An antibody Fv against the redox-active protein YtxJ

The starting design was an antibody Fv set against a patch of helix and neighbouring loops on the bacillithiol system redox-active protein YtxJ from Flavobacteriia. All structures and effects on binding described here came from computer prediction, not from laboratory measurement. Residues are numbered sequentially along each chain, not by an antibody numbering scheme.

Target sequence: MKGVLPLTSVEELDKLDAHSNEGEGVLIYKHSTRCFISTMAERRLKDWDTGVLPIYYLDLLRYRDVSNEVSRRYGIQHQSPQLLWIKGGKCVEHTSHHGVSSEEIMDWMSHA

Starting design: VH: DVQLQESGPSLVKPSQTLSLTCSVTGDSITNDHYSWIRKFPGNRLEYMGYVNNDGGAFYNPSLKSRISITRDTSKNQYYLDLNSVTTEDTATYYCANYGGAYWGQGTLVTVSA VL: DIVLTQSPATLSVTPGNSVSLSCRASQSVGDDLHWYQQKSHESPRLLIKFASELQSGIPSRFSGSGSGTDFTLSINSVETEDFGMYFCQQIYTANSTFGGGTKLEIK

Predicted complex (target, then binder):
């Protein structure tokens, strides 16, 4: 995916949390490189304008400790793939599996 | 080199539960989603559902209260249970990964008195 | 359910000629459509993924096109091993569905 920010450590998650206080917040996208539904989700996100709402990309197979911390910190049960909207240090929307798409983000923002 | 193989009974009586096992080798079943598909006489394919890489499941609504798809990660196996079968459940049953690149050989299950 | 209608039901062809098989969806599925071949007594074999992407190991005489509701599988210069059943599948929703199939047979 182009224009995304890598999320590879808990320290970067702390920075992400602070970043979530700016603008409309940020997105966390959890991806599994061995999961076909993650491949579909990545294709459905390919045209998202990261200038509107930044995406932090989390490789689940490489950074499982970070994935566990996301679930603990924001209180959202882990799924693969998963998209979370973090605003003001809280998860305000999330979706998983076939729900992960640019259209879903647009729907979230239209009701914000 | 992922390989899938179905196992289970070839004959099941009406009203009983059809139970099948898919054994997966070459990768962990936690790394993908895995499906059950069946082919009826007459070449009609039906997607039955899948188990997620995290253990959750999706079921075809036409099968809703009769179907269960589960897994055992320690054995690298996932399972189909189809309750209250009738002769209309006679089909060849396949396991496959969600993307369709890997399929088992298929197993014919006949439902007959 | 998203209904996939395949046509024709049967297609007779002389080896060496080219054919096109149709799959029409009852609503848009984007490019989330796969094509499979199934020969007698064999498991389905994935040919085309995401409407137009050739699966690894599949001969280049197979190609797919279309998006939305209308999809085509093309076989350029049919060979004798190509005879059998062809199915489309949508994976746009979790409730995936298959078409009714097209039988490709020798003329």
């Amino acid at each position: 995916m182009k224009g995304v920010l890598p999320l590879t450590s808990v320290e970067e998650l702390d920075k992400l949390d602070a970043h979530s206080n700016e603008g409309e917040g940020v997105l966390i996208y959890k991806h599994s490189t061995r999961c076909f539904i993650s491949t579909m989700a990545e294709r459905r996100l390919k045209d998202w304008d990261t200038g509107v709402l930044p995406i932090y990309y989390l490789d689940l197979l490489r950074y499982r400790d970070v994935s566990n911390e996301v679930s603990r910190r924001y209180g959202i049960q882990h799924q693969s793939p998963q998209l979370l909207w973090i605003k003001g240090g809280k998860c305000v929307e999330h979706t998983s599996h076939h729900g992960v798409s640019s259209e879903e983000i647009m729907d979230w923002m239209s009701h914000a | 080199d992922v390989q899938l193989q179905e196992s289970g009974p070839s004959l099941v009586k009406p009203s009983q539960t059809l139970s099948l096992t898919c054994s997966v080798t070459g990768d962990s079943i936690t790394n993908d989603h895995y499906s059950w598909i069946r082919k009826f006489p007459g070449n009609r394919l039906e997607y039955m559902g899948y188990v997620n890489n995290d253990g959750g499941a999706f079921y075809n609504p036409s099968l809703k209260s009769r179907i269960s798809i589960t897994r055992d990660t320690s054995k690298n196996q996932y399972y189909l249970d189809l309750n209250s079968v009738t002769t209309e459940d006679t089909a060849t049953y396949y396991c496959a990964n969600y993307g369709g690149a890997y399929w088992g050989q298929g197993t014919l299950v006949t439902v007959s008195a | 359910d998203i209904v996939l209608t395949q046509s024709p039901a049967t297609l007779s062809v002389t080896p060496g000629n080219s054919v096109s098989l149709s799959c029409r969806a009852s609503q848009s599925v984007g490019d989330d459509l796969h094509w499979y071949q199934q020969k007698s007594h064999e498991s389905p074999r994935l040919l085309i993924k995401f409407a137009s992407e050739l699966q690894s190991g599949i001969p280049s005489r197979f190609s797919g096109s279309g998006s939305g509701t209308d999809f085509t599988l093309s076989i350029n210069s049919v060979e004798t091993e190509d005879f059998g059943m062809y199915f489309c599948q949508q994976i746009y929703t979790a409730n995936s569905t298959f078409g009714g199939g097209t039988k490709l047979e020798i003329k």

The light chain lay along the target's helix. Light His34, Phe50 and Ile91 gathered around target Phe36, the latter two also covering Met40, while light Asp31 and Glu53 formed salt bridges with target Arg43 and light Asp32 with Arg44. The heavy chain took the beginning of the helix and the loops, with heavy His33, Tyr50 and Tyr98 against target Ile37 and heavy Asp27 paired with target Arg34.

The first design carried heavy Asn53Met, in CDR-H2, where the asparagine had made a hydrogen bond to target Ser80. The Fv was now predicted to bind more readily, and the change was kept. Methionine packed against target Ser32, Cys35 and Ser80, and neighbouring heavy Asp54 gained a contact with target Gln79 and a hydrogen bond to the Ser80 backbone. A flexible, nonpolar chain probably filled this space better than a short amide, while the neighbour took over the hydrogen bonding.

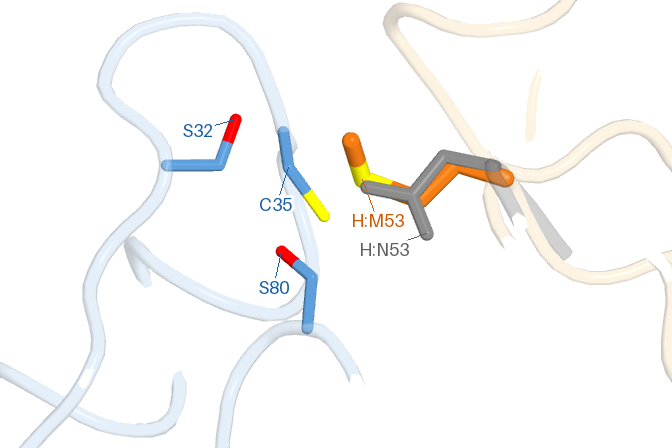
Heavy Asn53Met with target Ser32, Cys35 and Ser80, with the old side chain in gray, the new one in orange and target residues in blue. Dashes in these pictures mark polar contacts in a single prediction; the discussion ignores those that don't recur across predictions.

Heavy Asn31Glu replaced a CDR-H1 residue that rested against target Arg34. Predicted binding held about steady against the best design so far, and the change was not kept. Glutamate preserved the Arg34 contact and added a salt bridge to target Arg64. The ion pair may have repaid little more than the cost of taking water away from its charges.

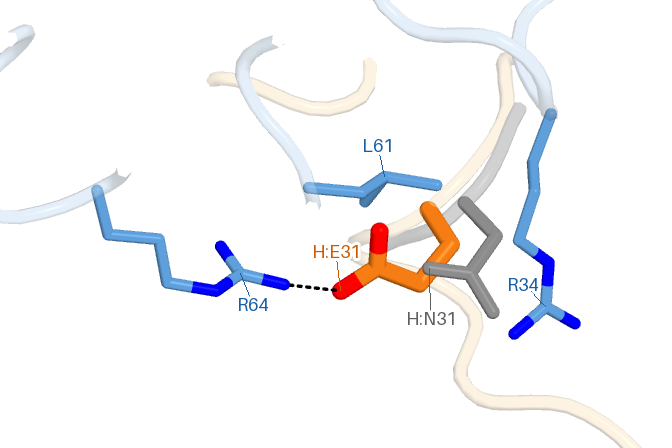
Heavy Asn31Glu with target Arg34, Leu61 and Arg64.

Light Asp31Lys reversed the charge of a CDR-L1 residue paired with target Arg43. This variant was computed to associate far less readily than the best design so far and was dropped. The lysine could not be placed with confidence, so its contacts are unknown. The likely cause was the replacement of a salt bridge by repulsion from an arginine-bearing stretch of helix.

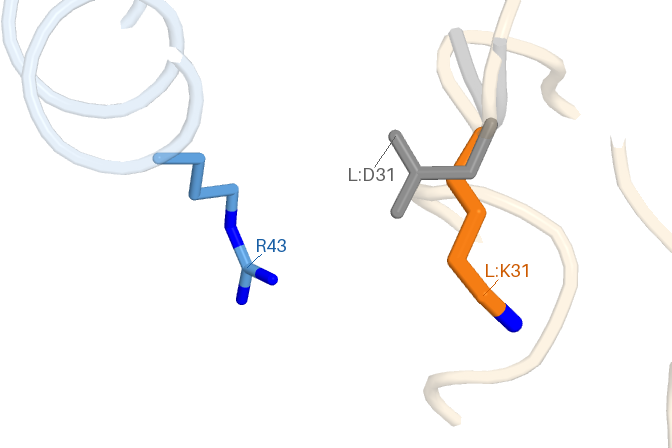
Light Asp31Lys with target Arg43.

Heavy Asn31Leu returned to the asparagine lying against target Arg34. In silico, it raised affinity, and it joined Met53 in the best design so far. Leucine kept the Arg34 contact and also reached target Leu61. An arginine offers a hydrocarbon stem as well as a charged tip, and the comparison with glutamate suggested that nonpolar packing was worth more here than another ion pair.

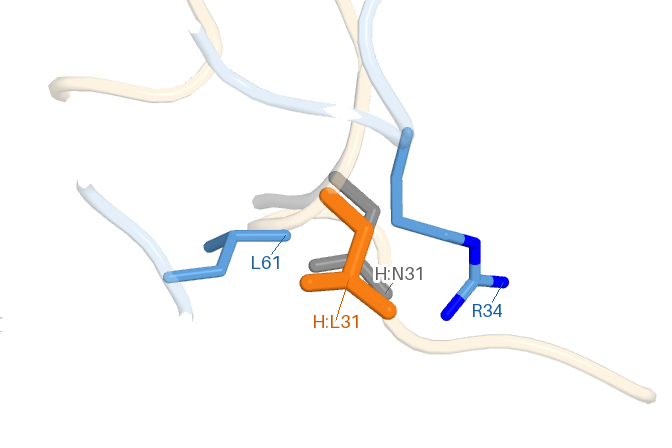
Heavy Asn31Leu with target Arg34 and Leu61.

Heavy Asp32Tyr altered the next CDR-H1 residue, which made a hydrogen bond to the backbone of target Phe36. The Fv was expected to bind much less readily, and the aspartate stayed. No reliable placement emerged for the tyrosine. A small carboxylate is well suited to accepting a bond from the exposed backbone amides at the start of a helix, and a bulky ring probably could neither do that job nor fit the space.

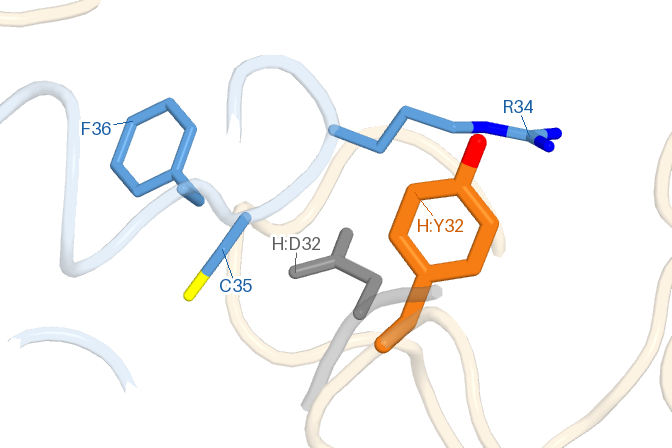
Heavy Asp32Tyr with target Arg34, Cys35 and Phe36.

Heavy Tyr98His changed the CDR-H3 residue that packed against target Phe36, Ile37 and His98 and also hydrogen bonded to that histidine. Modelled binding worsened relative to the best design so far, and tyrosine was retained. The new side chain touched only Ile37. Heavy Asp32 also lost its backbone bond, and heavy Tyr50 lost a contact it had by then made with target His98. The smaller ring apparently could not span helix and loop, and its neighbours loosened with it.

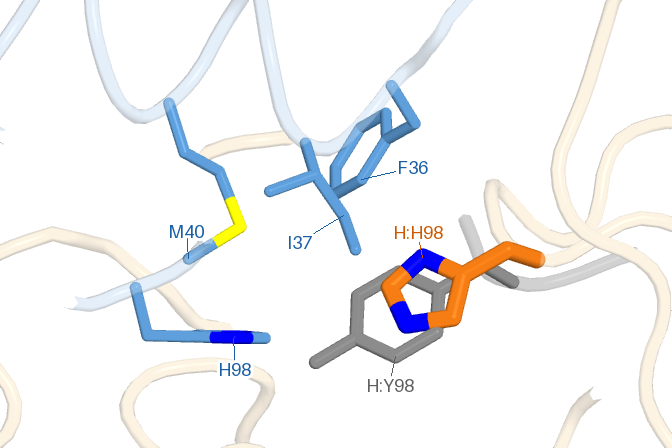
Heavy Tyr98His with target Phe36, Ile37, Met40 and His98.

Heavy Met53His exchanged the methionine lying against target Ser32, Cys35 and Ser80 for a polar ring. The variant was predicted to associate less readily and was set aside. Histidine touched Ser80 and hydrogen bonded to its backbone, but reached neither Ser32 nor Cys35, and heavy Asp54 lost its contacts with target Gln79 and Ser80. Like the original asparagine, it seemed to claim Ser80 for itself while leaving the rest of the space unfilled.

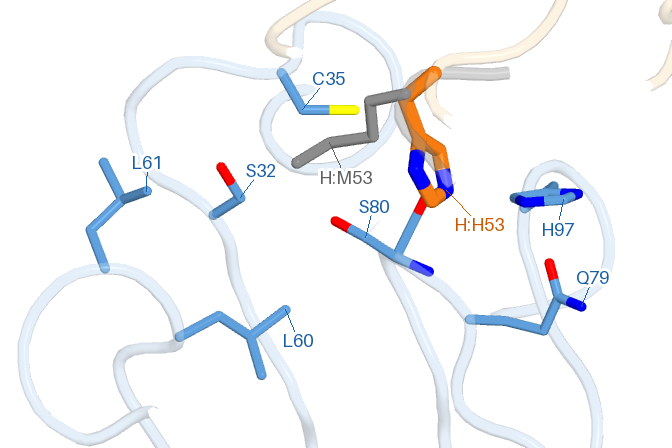
Heavy Met53His with nearby target residues including Ser32, Cys35, Gln79 and Ser80.

Heavy Asp54Asn removed the charge from a CDR-H2 residue that touched target Gln79 and made hydrogen bonds to His78 and the Ser80 backbone. By calculation, it lowered affinity, and it was not adopted. Asparagine bonded to Gln79 and the His78 backbone, but no longer to Ser80. Since the two side chains are nearly the same size, the loop probably preferred a charged group with two acceptor oxygens.

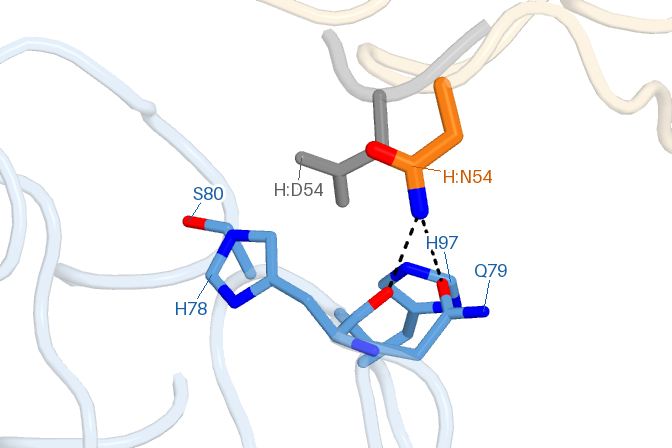
Heavy Asp54Asn with target His78, Gln79, Ser80 and His97.

Light Ala94Ser added a hydroxyl to a CDR-L3 residue that only grazed target His98. The Fv was predicted to bind about as before, so alanine remained. Serine did form a hydrogen bond to His98, but at the edge of the interface that bond may simply have replaced one to water.

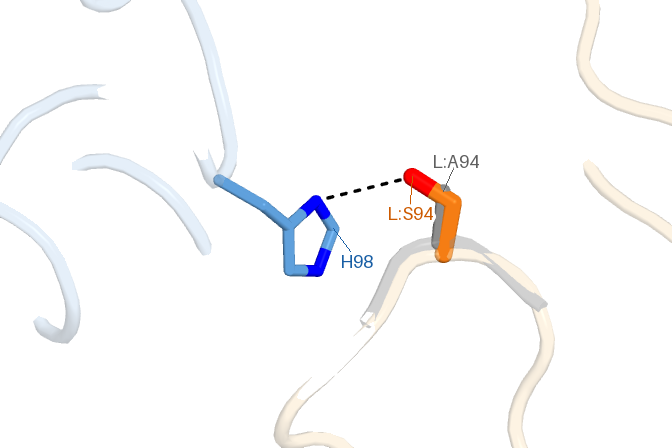
Light Ala94Ser with target His98.

Heavy His33Phe replaced a CDR-H1 ring that packed against target Cys35 and Ile37. Computed binding improved, and the change was carried forward with Leu31 and Met53. Phenylalanine held both contacts and added target His97, although heavy Asp54 lost its contact with target Gln79. A somewhat larger ring with no polar atoms to bury was probably the better match for the cysteine and isoleucine.

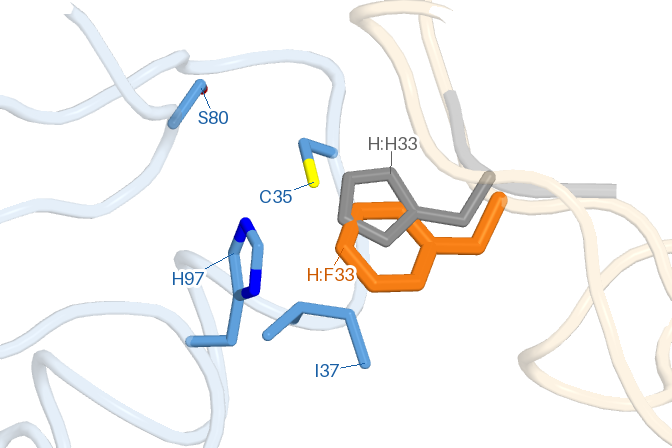
Heavy His33Phe with target Cys35, Ile37, Ser80 and His97.

Heavy Tyr50Ile changed the CDR-H2 residue that lay against target His98. This variant was modelled as associating far less readily than the best design so far and was discarded. Isoleucine made no lasting contact with the target. It was presumably too short to replace the ring, though one lost contact may not account for so large an effect.

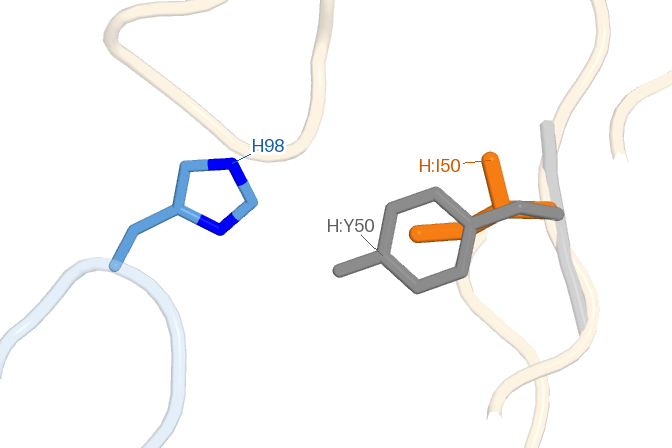
Heavy Tyr50Ile with target His98.

Light Tyr92Met altered a CDR-L3 residue that used its own backbone to hydrogen bond to target Arg44. In silico, affinity was essentially unaltered, and the change was not taken up. Methionine made the same bond, which likely explained the tolerance, as a main-chain contact need not depend on the side chain.

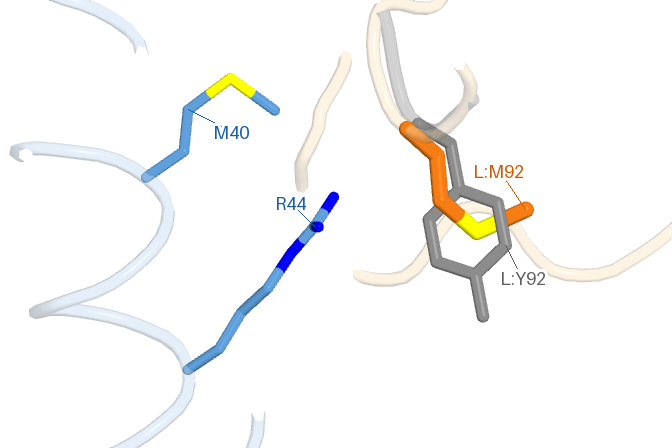
Light Tyr92Met with target Met40 and Arg44.

Heavy Asn52His enlarged a CDR-H2 residue that lightly brushed target Gln79 and His97. The Fv was expected to bind less readily, and asparagine stayed. Histidine packed against target His97, so the contacts alone did not explain the decline. The ring may have crowded a narrow gap.

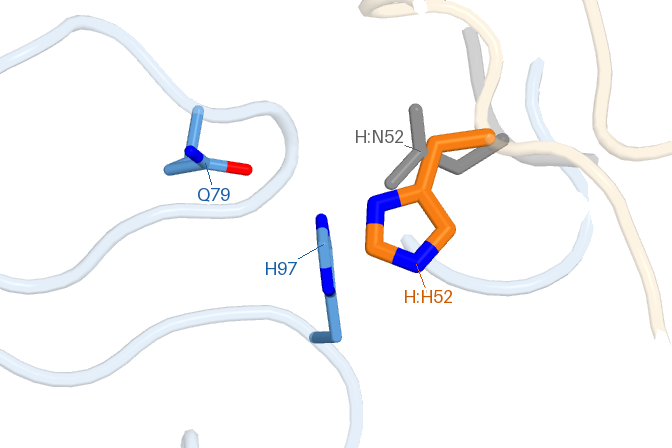
Heavy Asn52His with target Gln79 and His97.

Light His34Lys replaced a CDR-L1 residue that packed against target Phe36. Predicted binding improved, and this became the best design so far. Lysine itself had no persistent contact with the target, but light Asp32 gained one with target Met40. The benefit may have come indirectly, from a resettling of the loop, although the contacts gave no clear explanation.

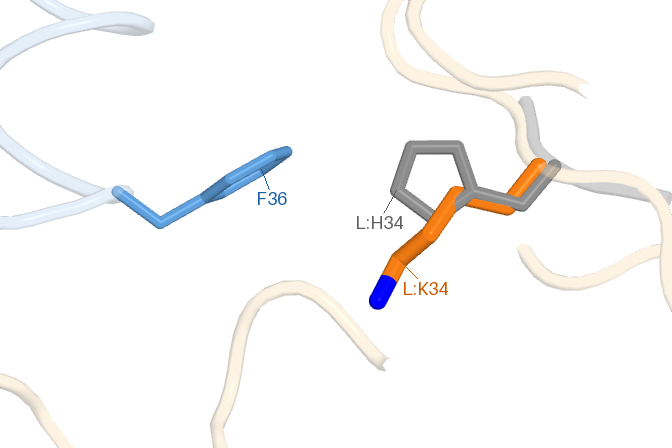
Light His34Lys with target Phe36.

Heavy Asn52Tyr put a larger ring in place of the asparagine that skimmed target Gln79 and His97. The variant was computed to associate much less readily and was not kept. Tyrosine packed against His97, but heavy Asp32 and Asp54 lost their bonds to the target backbone, and heavy Tyr50 lost target His98. Together with the histidine result, this suggested that bulk here pushed the heavy chain off its other contacts, the larger ring doing more harm.

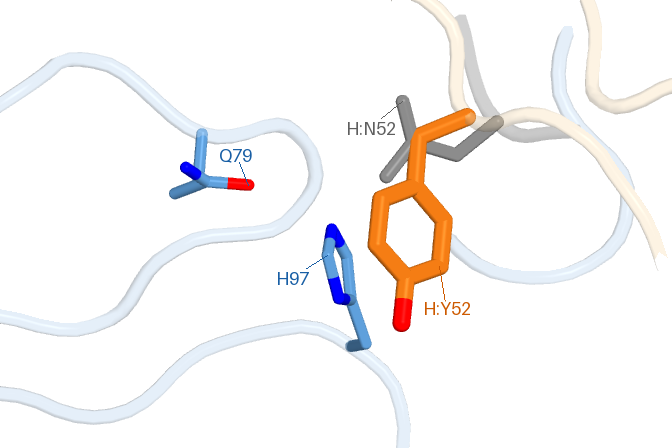
Heavy Asn52Tyr with target Gln79 and His97.

The best design overall carried heavy Asn31Leu + His33Phe + Asn53Met and light His34Lys. It was predicted to bind far better than the starting design, with a confidently modelled interface. Two earlier contacts, heavy Leu31 with target Leu61 and light Glu53 with target Arg43, were not evident in it.

Final design: VH: DVQLQESGPSLVKPSQTLSLTCSVTGDSITLDFYSWIRKFPGNRLEYMGYVNMDGGAFYNPSLKSRISITRDTSKNQYYLDLNSVTTEDTATYYCANYGGAYWGQGTLVTVSA VL: DIVLTQSPATLSVTPGNSVSLSCRASQSVGDDLKWYQQKSHESPRLLIKFASELQSGIPSRFSGSGSGTDFTLSINSVETEDFGMYFCQQIYTANSTFGGGTKLEIK

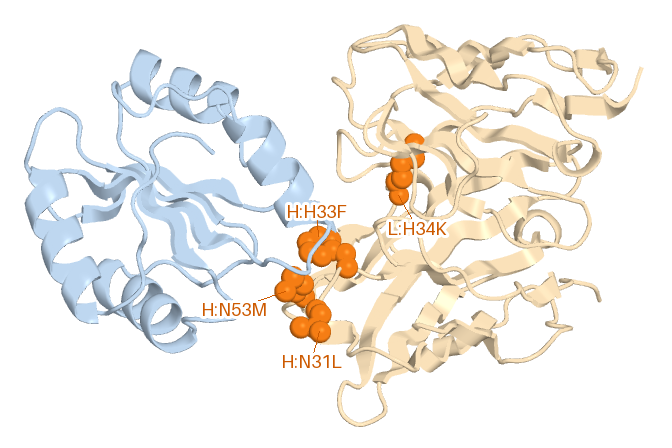
The whole final complex, with the target in pale blue, the Fv in pale orange and the side chains that differ from the start as orange spheres.

For this target, the predictions favored nonpolar cover over Cys35, Phe36, Ile37 and Met40 and the surface beside them. That meant leucine at heavy 31, phenylalanine at heavy 33, methionine at heavy 53, and tyrosines at heavy 50 and 98 long enough to reach target His98. Light Phe50 and Ile91 completed the cover but were never varied. Around it, the predictions favored aspartates at heavy 32 and 54 to bond to the target backbone and at light 31 to meet target Arg43, while the untested heavy Asp27 and light Asp32 paired with target Arg34 and Arg44. Lysine was preferred to histidine at light 34 for uncertain reasons, and light 92 and 94 tolerated the changes tried. The predictions argued against a positive charge facing target Arg43, rings at heavy 32 or 52, shortening either heavy-chain tyrosine, and trading nonpolar packing for a single polar contact.